User: The target is the BolA-like protein of Guillardia theta: MEKKQITPGLIENKLTQALDATLVKAEDLSDGCGMKFSILIVSPRFDGMPLVERHRAVHAALEKETPDIHALTLKCLTPQQHQAATAS

The starting antibody Fv, numbered sequentially along each chain, is: VH: QVKLQQSGAEFVKAGASVKLSCKTSGYPLTMIFIHWVKQSPGQGLEWIGEIYFPSGSTNYNQKFKGKATLTVDKSSSTAYMHLNSLTSEDSAVYYCTSLKTRSNSWGQGTTVTVSS VL: DIELTQSPLSLPVSLGDQASISCTSSQSLLDENGKTSLHWYLQKPGQSPKLLIYTASKRASGVPDRFSGSGSGTDFTLKISRVEAADLGIYFCSQYVQDPLTFGGGTKLEIK

Co-folded model of the target and the binder:
Amino acid sequence: MEKKQITPGLIENKLTQALDATLVKAEDLSDGCGMKFSILIVSPRFDGMPLVERHRAVHAALEKETPDIHALTLKCLTPQQHQAATAS
Amino acid sequence: QVKLQQSGAEFVKAGASVKLSCKTSGYPLTMIFIHWVKQSPGQGLEWIGEIYFPSGSTNYNQKFKGKATLTVDKSSSTAYMHLNSLTSEDSAVYYCTSLKTRSNSWGQGTTVTVSS
Amino acid sequence: DIELTQSPLSLPVSLGDQASISCTSSQSLLDENGKTSLHWYLQKPGQSPKLLIYTASKRASGVPDRFSGSGSGTDFTLKISRVEAADLGIYFCSQYVQDPLTFGGGTKLEIK
Repeated sequence: MEKKQITPGLIENKLTQALDATLVKAEDLSDGCGMKFSILIVSPRFDGMPLVERHRAVHAALEKETPDIHALTLKCLTPQQHQAATAS
Repeated sequence: QVKLQQSGAEFVKAGASVKLSCKTSGYPLTMIFIHWVKQSPGQGLEWIGEIYFPSGSTNYNQKFKGKATLTVDKSSSTAYMHLNSLTSEDSAVYYCTSLKTRSNSWGQGTTVTVSS
Repeated sequence: DIELTQSPLSLPVSLGDQASISCTSSQSLLDENGKTSLHWYLQKPGQSPKLLIYTASKRASGVPDRFSGSGSGTDFTLKISRVEAADLGIYFCSQYVQDPLTFGGGTKLEIK
């Protein structure tokens, strides 16, 4: 029985498909151990969705992975919110 | 726009169960939560819980845990709420809603009347 | 639970008057992205609730501009600049910053 390690690439692929995301950036904060992640998700589907529901949609998409993740920090933005955060 | 069509009025005896339906249309169900809200005379609006259509994941108001069970059937685009062990306190109008901003959608409501 | 307290409970008006409805939250409704999760609904007699204002100040689709929302943090106001007969009913505020989703107790806008 193989234990599949959780990687940023796995997270990025799953969230892009599940959330129709235009950008997903996942960073492993546990030196590659797959136990702590910071994730930015930008999706037009978040428009009109309260932040608690955005987080729940992410957790639903990662339901097989979350039992093995100790810490998960999420930033769930619409494209408009992302543009405002990066405008200079 | 999400359109929500609820099932018809229910007249049931205390101790029985009822299953209410909320058929969705007019929107892809890939990222939609369906909420259920109870409205009793004198008690206003109470949130029962929500269900995430793609996964069937639920989140309940603690007050309604054990009373209400939310499910979805993706093939018929229908959300369901099962209410068990009915008492007269369960007599109310029950709404389903997406609670999306910009263009909010609520079902027409289902009246449940519980007789002793 | 986050409590939402509406004032007044009943607001009698004449057609054409300005109306002002208050909603006060037991804690801040600002989310982590700087968005305020305070919404206003109107329930007309015999109808389901209908969204009027979202995120404290944004009008929902099809809502006339005589409706305006303001406020931040814990204190919020809905104003109707010229009340019409179609505006009569019960107004609710709501929040979904955290579980459970909660509603204010309602304000009945009625003809005096």

Expert: The structures, and every verdict on whether binding rises, falls or holds, are computed rather than measured.

User: With H: and L: marking the antibody's heavy and light chains, and target residues unprefixed, what does H:Thr101Ile/H:Arg102Lys do?

Expert: In CDR-H3, H:Thr101 rests against Gly48, their backbones hydrogen-bonded, while H:Arg102 grazes Asp47. The pair is predicted to improve binding and is kept. Isoleucine preserves both Gly48 contacts, and lysine forms a salt bridge with Asp47. That bridge may explain the gain, though neither mutation is tested alone.

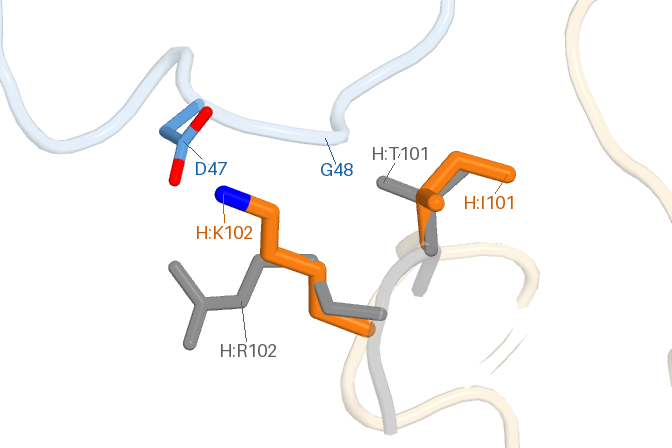
H:Thr101Ile/H:Arg102Lys beside Asp47 and Gly48, with old side chains gray, new ones orange and target residues blue. Here and below, any dashes link polar atoms that lie close in one sampled model; the text follows the consensus of the predictions, so the two can differ.

User: What about H:His35Lys/H:Glu50Met/H:Leu99Asn/L:Asp99Phe?

Expert: H:His35 hydrogen-bonds to Glu53, H:Glu50 and L:Asp99 form salt bridges with Arg56, and H:Leu99 brushes Gly48, Pro50 and Glu53. The calculation strongly disfavors this set. The lysine pairs with Glu53, but both Arg56 bridges give way to nonpolar packing, perhaps leaving that charge poorly compensated.

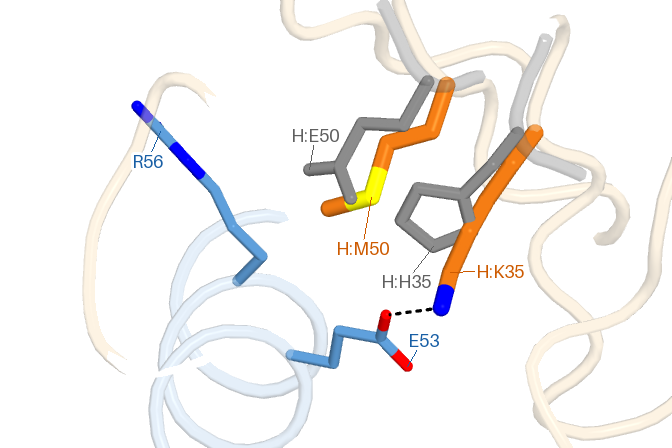
H:His35Lys/H:Glu50Met near Glu53 and Arg56.

User: And L:Val97Leu?

Expert: This CDR-L3 valine only just reaches Val52. Predicted binding is about the same, so valine stays. Leucine makes equally little contact, suggesting a peripheral position.

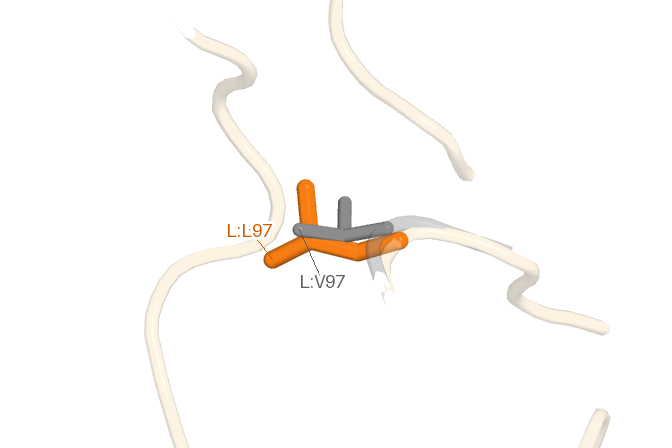
The site of L:Val97Leu.

User: What happens with L:Tyr96Leu?

Expert: The CDR-L3 tyrosine lies against Pro50 and Val52 and hydrogen-bonds to Arg56. The variant is expected to be a much weaker binder. It cannot be placed reliably on the target, possibly because leucine lacks the ring's broad packing surface.

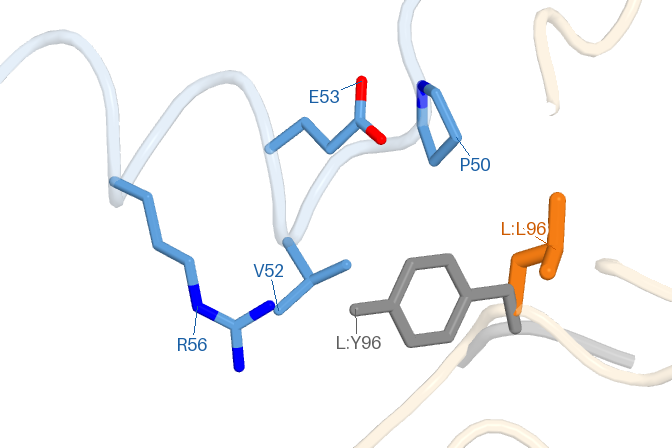
L:Tyr96Leu with Pro50, Val52, Glu53 and Arg56.

User: How does L:Asp99Ser fare?

Expert: This CDR-L3 aspartate pairs with Arg56. Its replacement is computed to be favorable and joins the best design so far. Serine has no stable target contact, but Arg56 gains a hydrogen bond to the H:Thr58 backbone, and H:Phe33 meets Met49. With H:Glu50 still present, Arg56 may not need a second acidic partner.

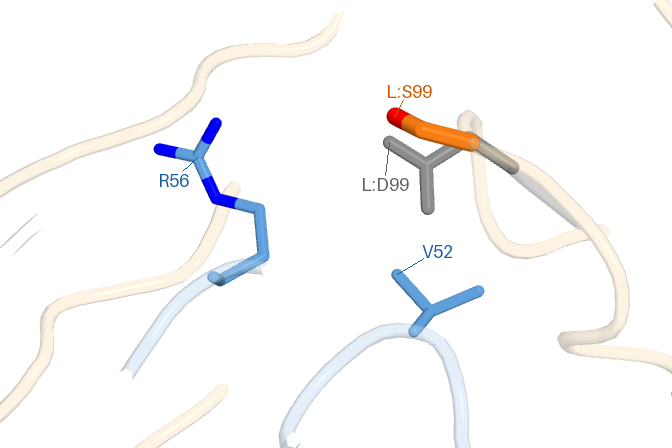
L:Asp99Ser near Val52 and Arg56.

User: What about H:Tyr52Phe/L:Tyr96Ile?

Expert: H:Tyr52 in CDR-H2 covers Ala57 and Ala60, and L:Tyr96 covers Pro50 and Val52. This step is predicted to impair binding severely. Phenylalanine retains both alanine contacts, whereas isoleucine loses Val52, and CDR-H3 loses bonds to Arg45 and Asp47. The light-chain mutation is the likelier cause, given the earlier leucine result.

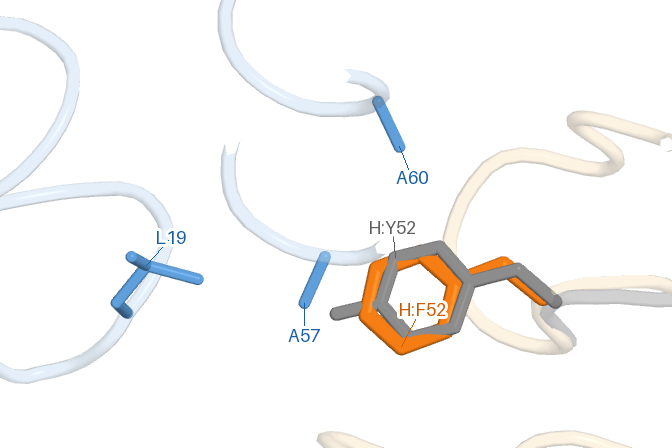
H:Tyr52Phe beside Leu19, Ala57 and Ala60.

User: And L:Asp31Asn/L:Tyr96Arg?

Expert: L:Asp31 in CDR-L1 leans on Leu51, next to the tyrosine's Pro50 and Val52 patch. The pair is computed to be highly unfavorable, and no dependable binding arrangement emerges. Charged arginine probably suits that nonpolar patch poorly, although its effect is not isolated.

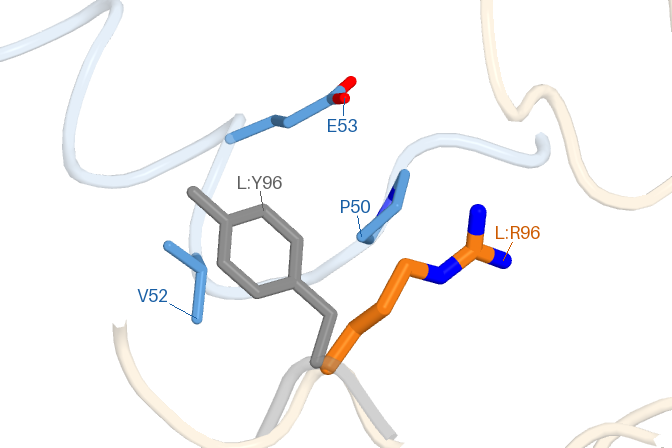
L:Tyr96Arg in an overlay with Pro50, Val52 and Glu53.

User: What does H:Phe33Leu do?

Expert: This CDR-H1 ring contacts Met49, Glu53, Arg56 and Ala57. Leucine is predicted to impair binding greatly. The complex becomes uncertain, suggesting that hydrophobicity alone cannot replace a flat ring lying against this helix.

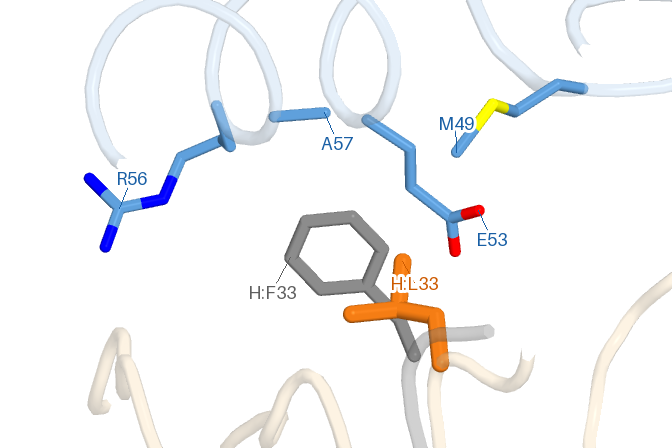
H:Phe33Leu in an overlay with Met49, Glu53, Arg56 and Ala57.

User: How about H:Ser57Tyr/L:Tyr96Leu?

Expert: H:Ser57 in CDR-H2 skims Arg56, while L:Tyr96 sits on Pro50 and Val52. A far weaker binder is expected. The new tyrosine reaches Ala60 and Glu63, but leucine misses Val52, and heavy-chain bonds to Arg45, Asp47 and Arg56 disappear. Added packing elsewhere apparently cannot offset losing L:Tyr96.

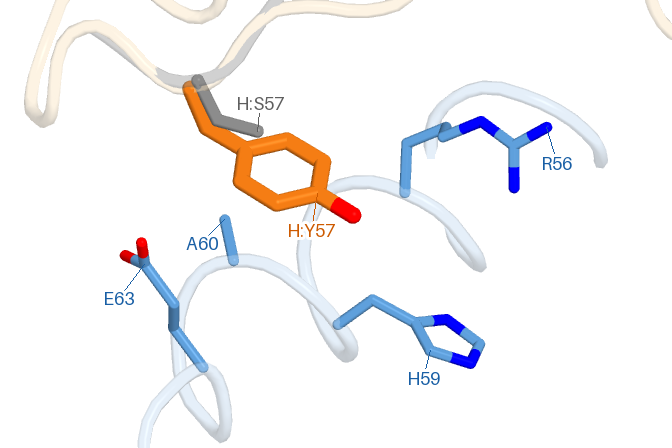
H:Ser57Tyr among Arg56, His59, Ala60 and Glu63.

User: And H:Phe33Leu/H:Lys100Asn?

Expert: The ring spans Met49 and the neighboring helix; H:Lys100 touches Gly48 and Met49 and hydrogen-bonds to the Arg45 backbone. This step is heavily disfavored by the calculation. The antibody settles differently, with leucine on Pro8 and asparagine bonded to Glu12, probably reflecting a lost grip on the original site.

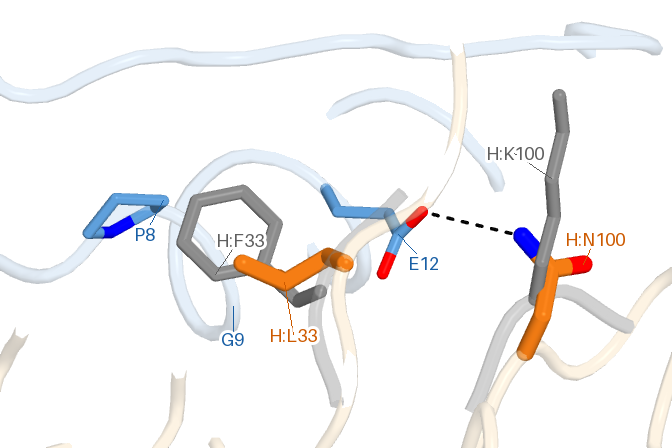
H:Phe33Leu/H:Lys100Asn in an overlay with Pro8, Gly9 and Glu12.

User: What comes of H:Pro28Asn/H:Pro54Lys/H:Lys100Arg/L:Lys35Glu?

Expert: H:Pro28 grazes Arg45, H:Pro54 has no regular partner, H:Lys100 holds the Arg45 backbone, and L:Lys35 brushes Gln81. The variant is expected to be a stronger binder and becomes the best design so far. H:Asn28 hydrogen-bonds to Arg45, H:Lys54 to the Ala18 backbone, and H:Arg100 to the backbones of both Arg45 and Asp47; L:Glu35 remains marginal. The added hydrogen bonds plausibly help, but no single mutation can take the credit.

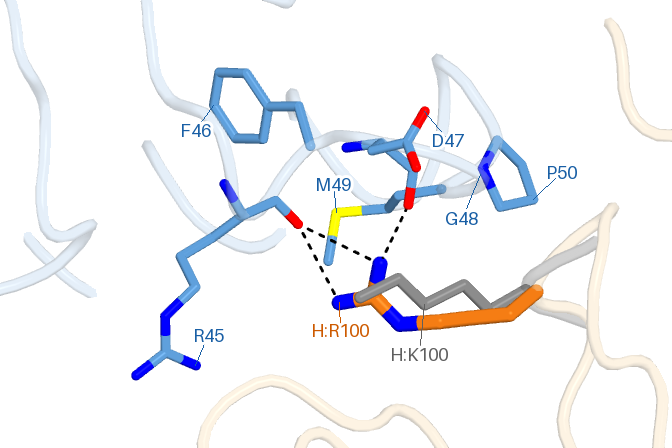
H:Lys100Arg along the target stretch from Arg45 to Pro50.

User: What about H:Phe33His/H:Lys54Tyr/H:Leu99Trp/H:Arg100Ser?

Expert: H:Phe33 lies on Glu53, Arg56 and Ala57, H:Lys54 and H:Arg100 make those backbone bonds, and H:Leu99 skims Gly48, Pro50 and Glu53. The combination is computed to be very unfavorable. Without a trustworthy structure the cause is unclear, though losing the phenylalanine is a reasonable suspect.

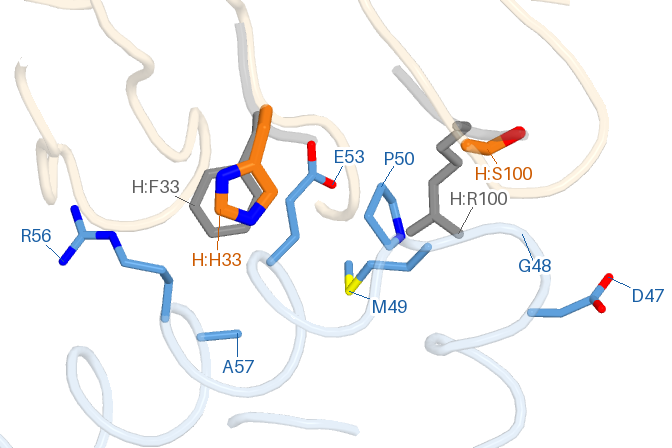
H:Phe33His/H:Arg100Ser in an overlay with Asp47, Met49, Glu53 and Arg56.

User: How does H:Glu50Thr/H:Ser57Met fare?

Expert: Both CDR-H2 residues hold Arg56, by a salt bridge and a hydrogen bond respectively. The calculation finds little difference, and neither mutation is kept. Threonine loses contact, but methionine lies along Arg56 and Ala60, and H:Asn59 hydrogen-bonds to Arg56, which may compensate.

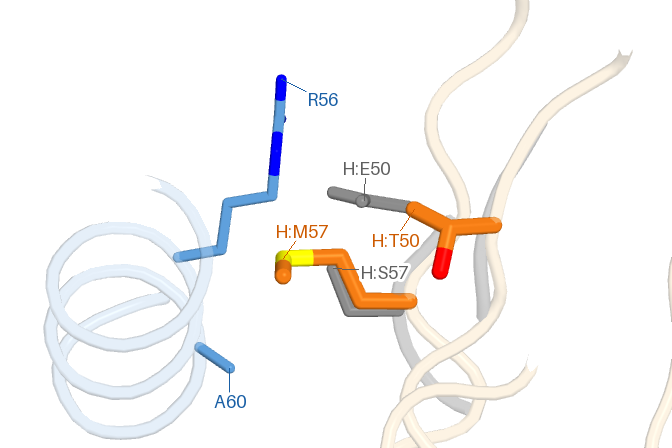
H:Glu50Thr/H:Ser57Met near Arg56 and Ala60.

User: And H:Asn59Leu/H:Leu99Val?

Expert: H:Asn59 rests on Arg56, and H:Leu99 lightly meets Gly48, Pro50 and Glu53. This step is computed to be roughly neutral and is left out. Leucine maintains the Arg56 contact, and valine stays marginal. New packing of H:Ile101 against Met49 and Pro50 may balance lost CDR-H3 bonds to Arg45 and Asp47.

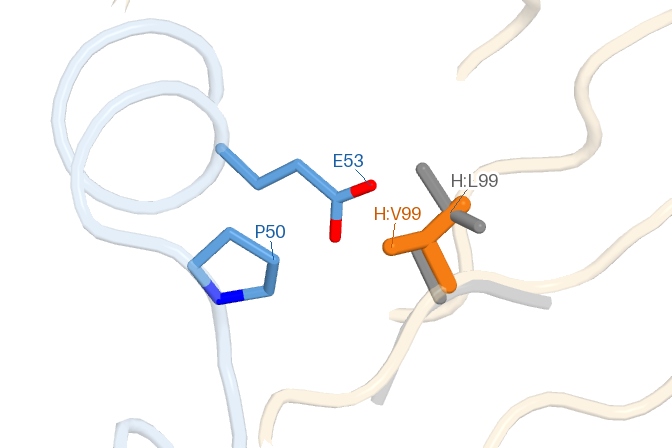
H:Leu99Val beside Pro50 and Glu53.

User: What does H:Ser57Pro do?

Expert: The serine hydrogen-bonds to Arg56. Binding is predicted to hold about level, so serine stays. Proline merely brushes Ala60, and the H:Thr58 bond to Arg56 also goes, suggesting that both hydrogen bonds are dispensable.

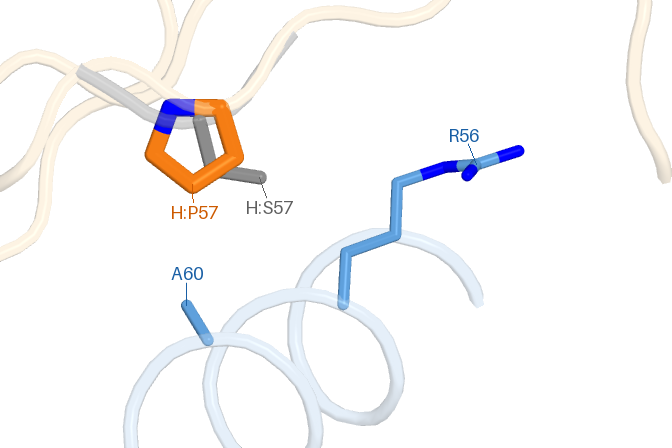
H:Ser57Pro near Arg56 and Ala60.

User: How about H:Thr58Tyr/L:Asn33Glu?

Expert: H:Thr58 bonds to Arg56 through its backbone, while L:Asn33 in CDR-L1 hydrogen-bonds to Lys75 and the Cys76 backbone. A comparable binder is expected, and the pair is not adopted. Tyrosine preserves the backbone bond, and glutamate touches Leu51 and forms a salt bridge with Lys75. The Cys76 bond and the L:Glu32 contacts with Leu51 and His55 vanish, so gains and losses may cancel.

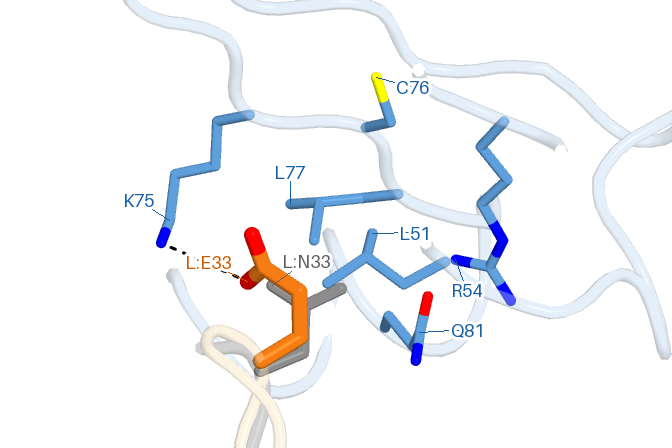
L:Asn33Glu among Leu51, Arg54, Lys75 and Cys76.

User: Which design is best overall, and what does this target want from a binder?

Expert: The best carries H:Pro28Asn/H:Pro54Lys/H:Lys100Arg/H:Thr101Ile/H:Arg102Lys/L:Lys35Glu/L:Asp99Ser. Its interface is confidently modelled, and it is expected to be a much stronger binder than the starting antibody.

Its sequence is: VH: QVKLQQSGAEFVKAGASVKLSCKTSGYNLTMIFIHWVKQSPGQGLEWIGEIYFKSGSTNYNQKFKGKATLTVDKSSSTAYMHLNSLTSEDSAVYYCTSLRIKSNSWGQGTTVTVSS VL: DIELTQSPLSLPVSLGDQASISCTSSQSLLDENGETSLHWYLQKPGQSPKLLIYTASKRASGVPDRFSGSGSGTDFTLKISRVEAADLGIYFCSQYVQSPLTFGGGTKLEIK

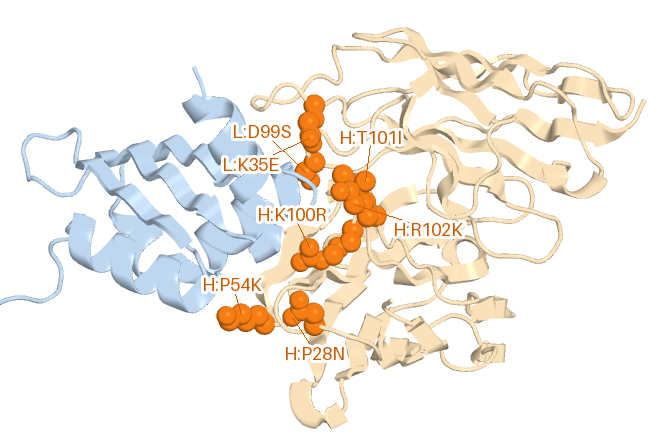
The whole complex, with the target pale blue, the antibody pale orange and side chains that differ from the start as orange spheres.

The predictions favor two aromatic anchors: H:Phe33 against Glu53, Arg56 and Ala57, and L:Tyr96 against Pro50 and Val52. Leucine alone at either position is strongly disfavored, as is every combination tried that replaces one. Around them, H:Met31 and H:Tyr52 supply nonpolar packing, and H:His35 hydrogen-bonds to Glu53, though their individual worth is untested.

They also favor, in combination, hydrogen-bond donors and positive side chains facing Ala18, Arg45 and Asp47, namely H:Asn28, H:Lys54, H:Arg100 and H:Lys102. At L:99, small neutral serine is preferred to aspartate. H:57 through H:59 and L:97 tolerate several substitutions without predicted gain. The changes to avoid are giving up either aromatic anchor and, more tentatively, swapping both of Arg56's original acidic partners for bulky nonpolar residues.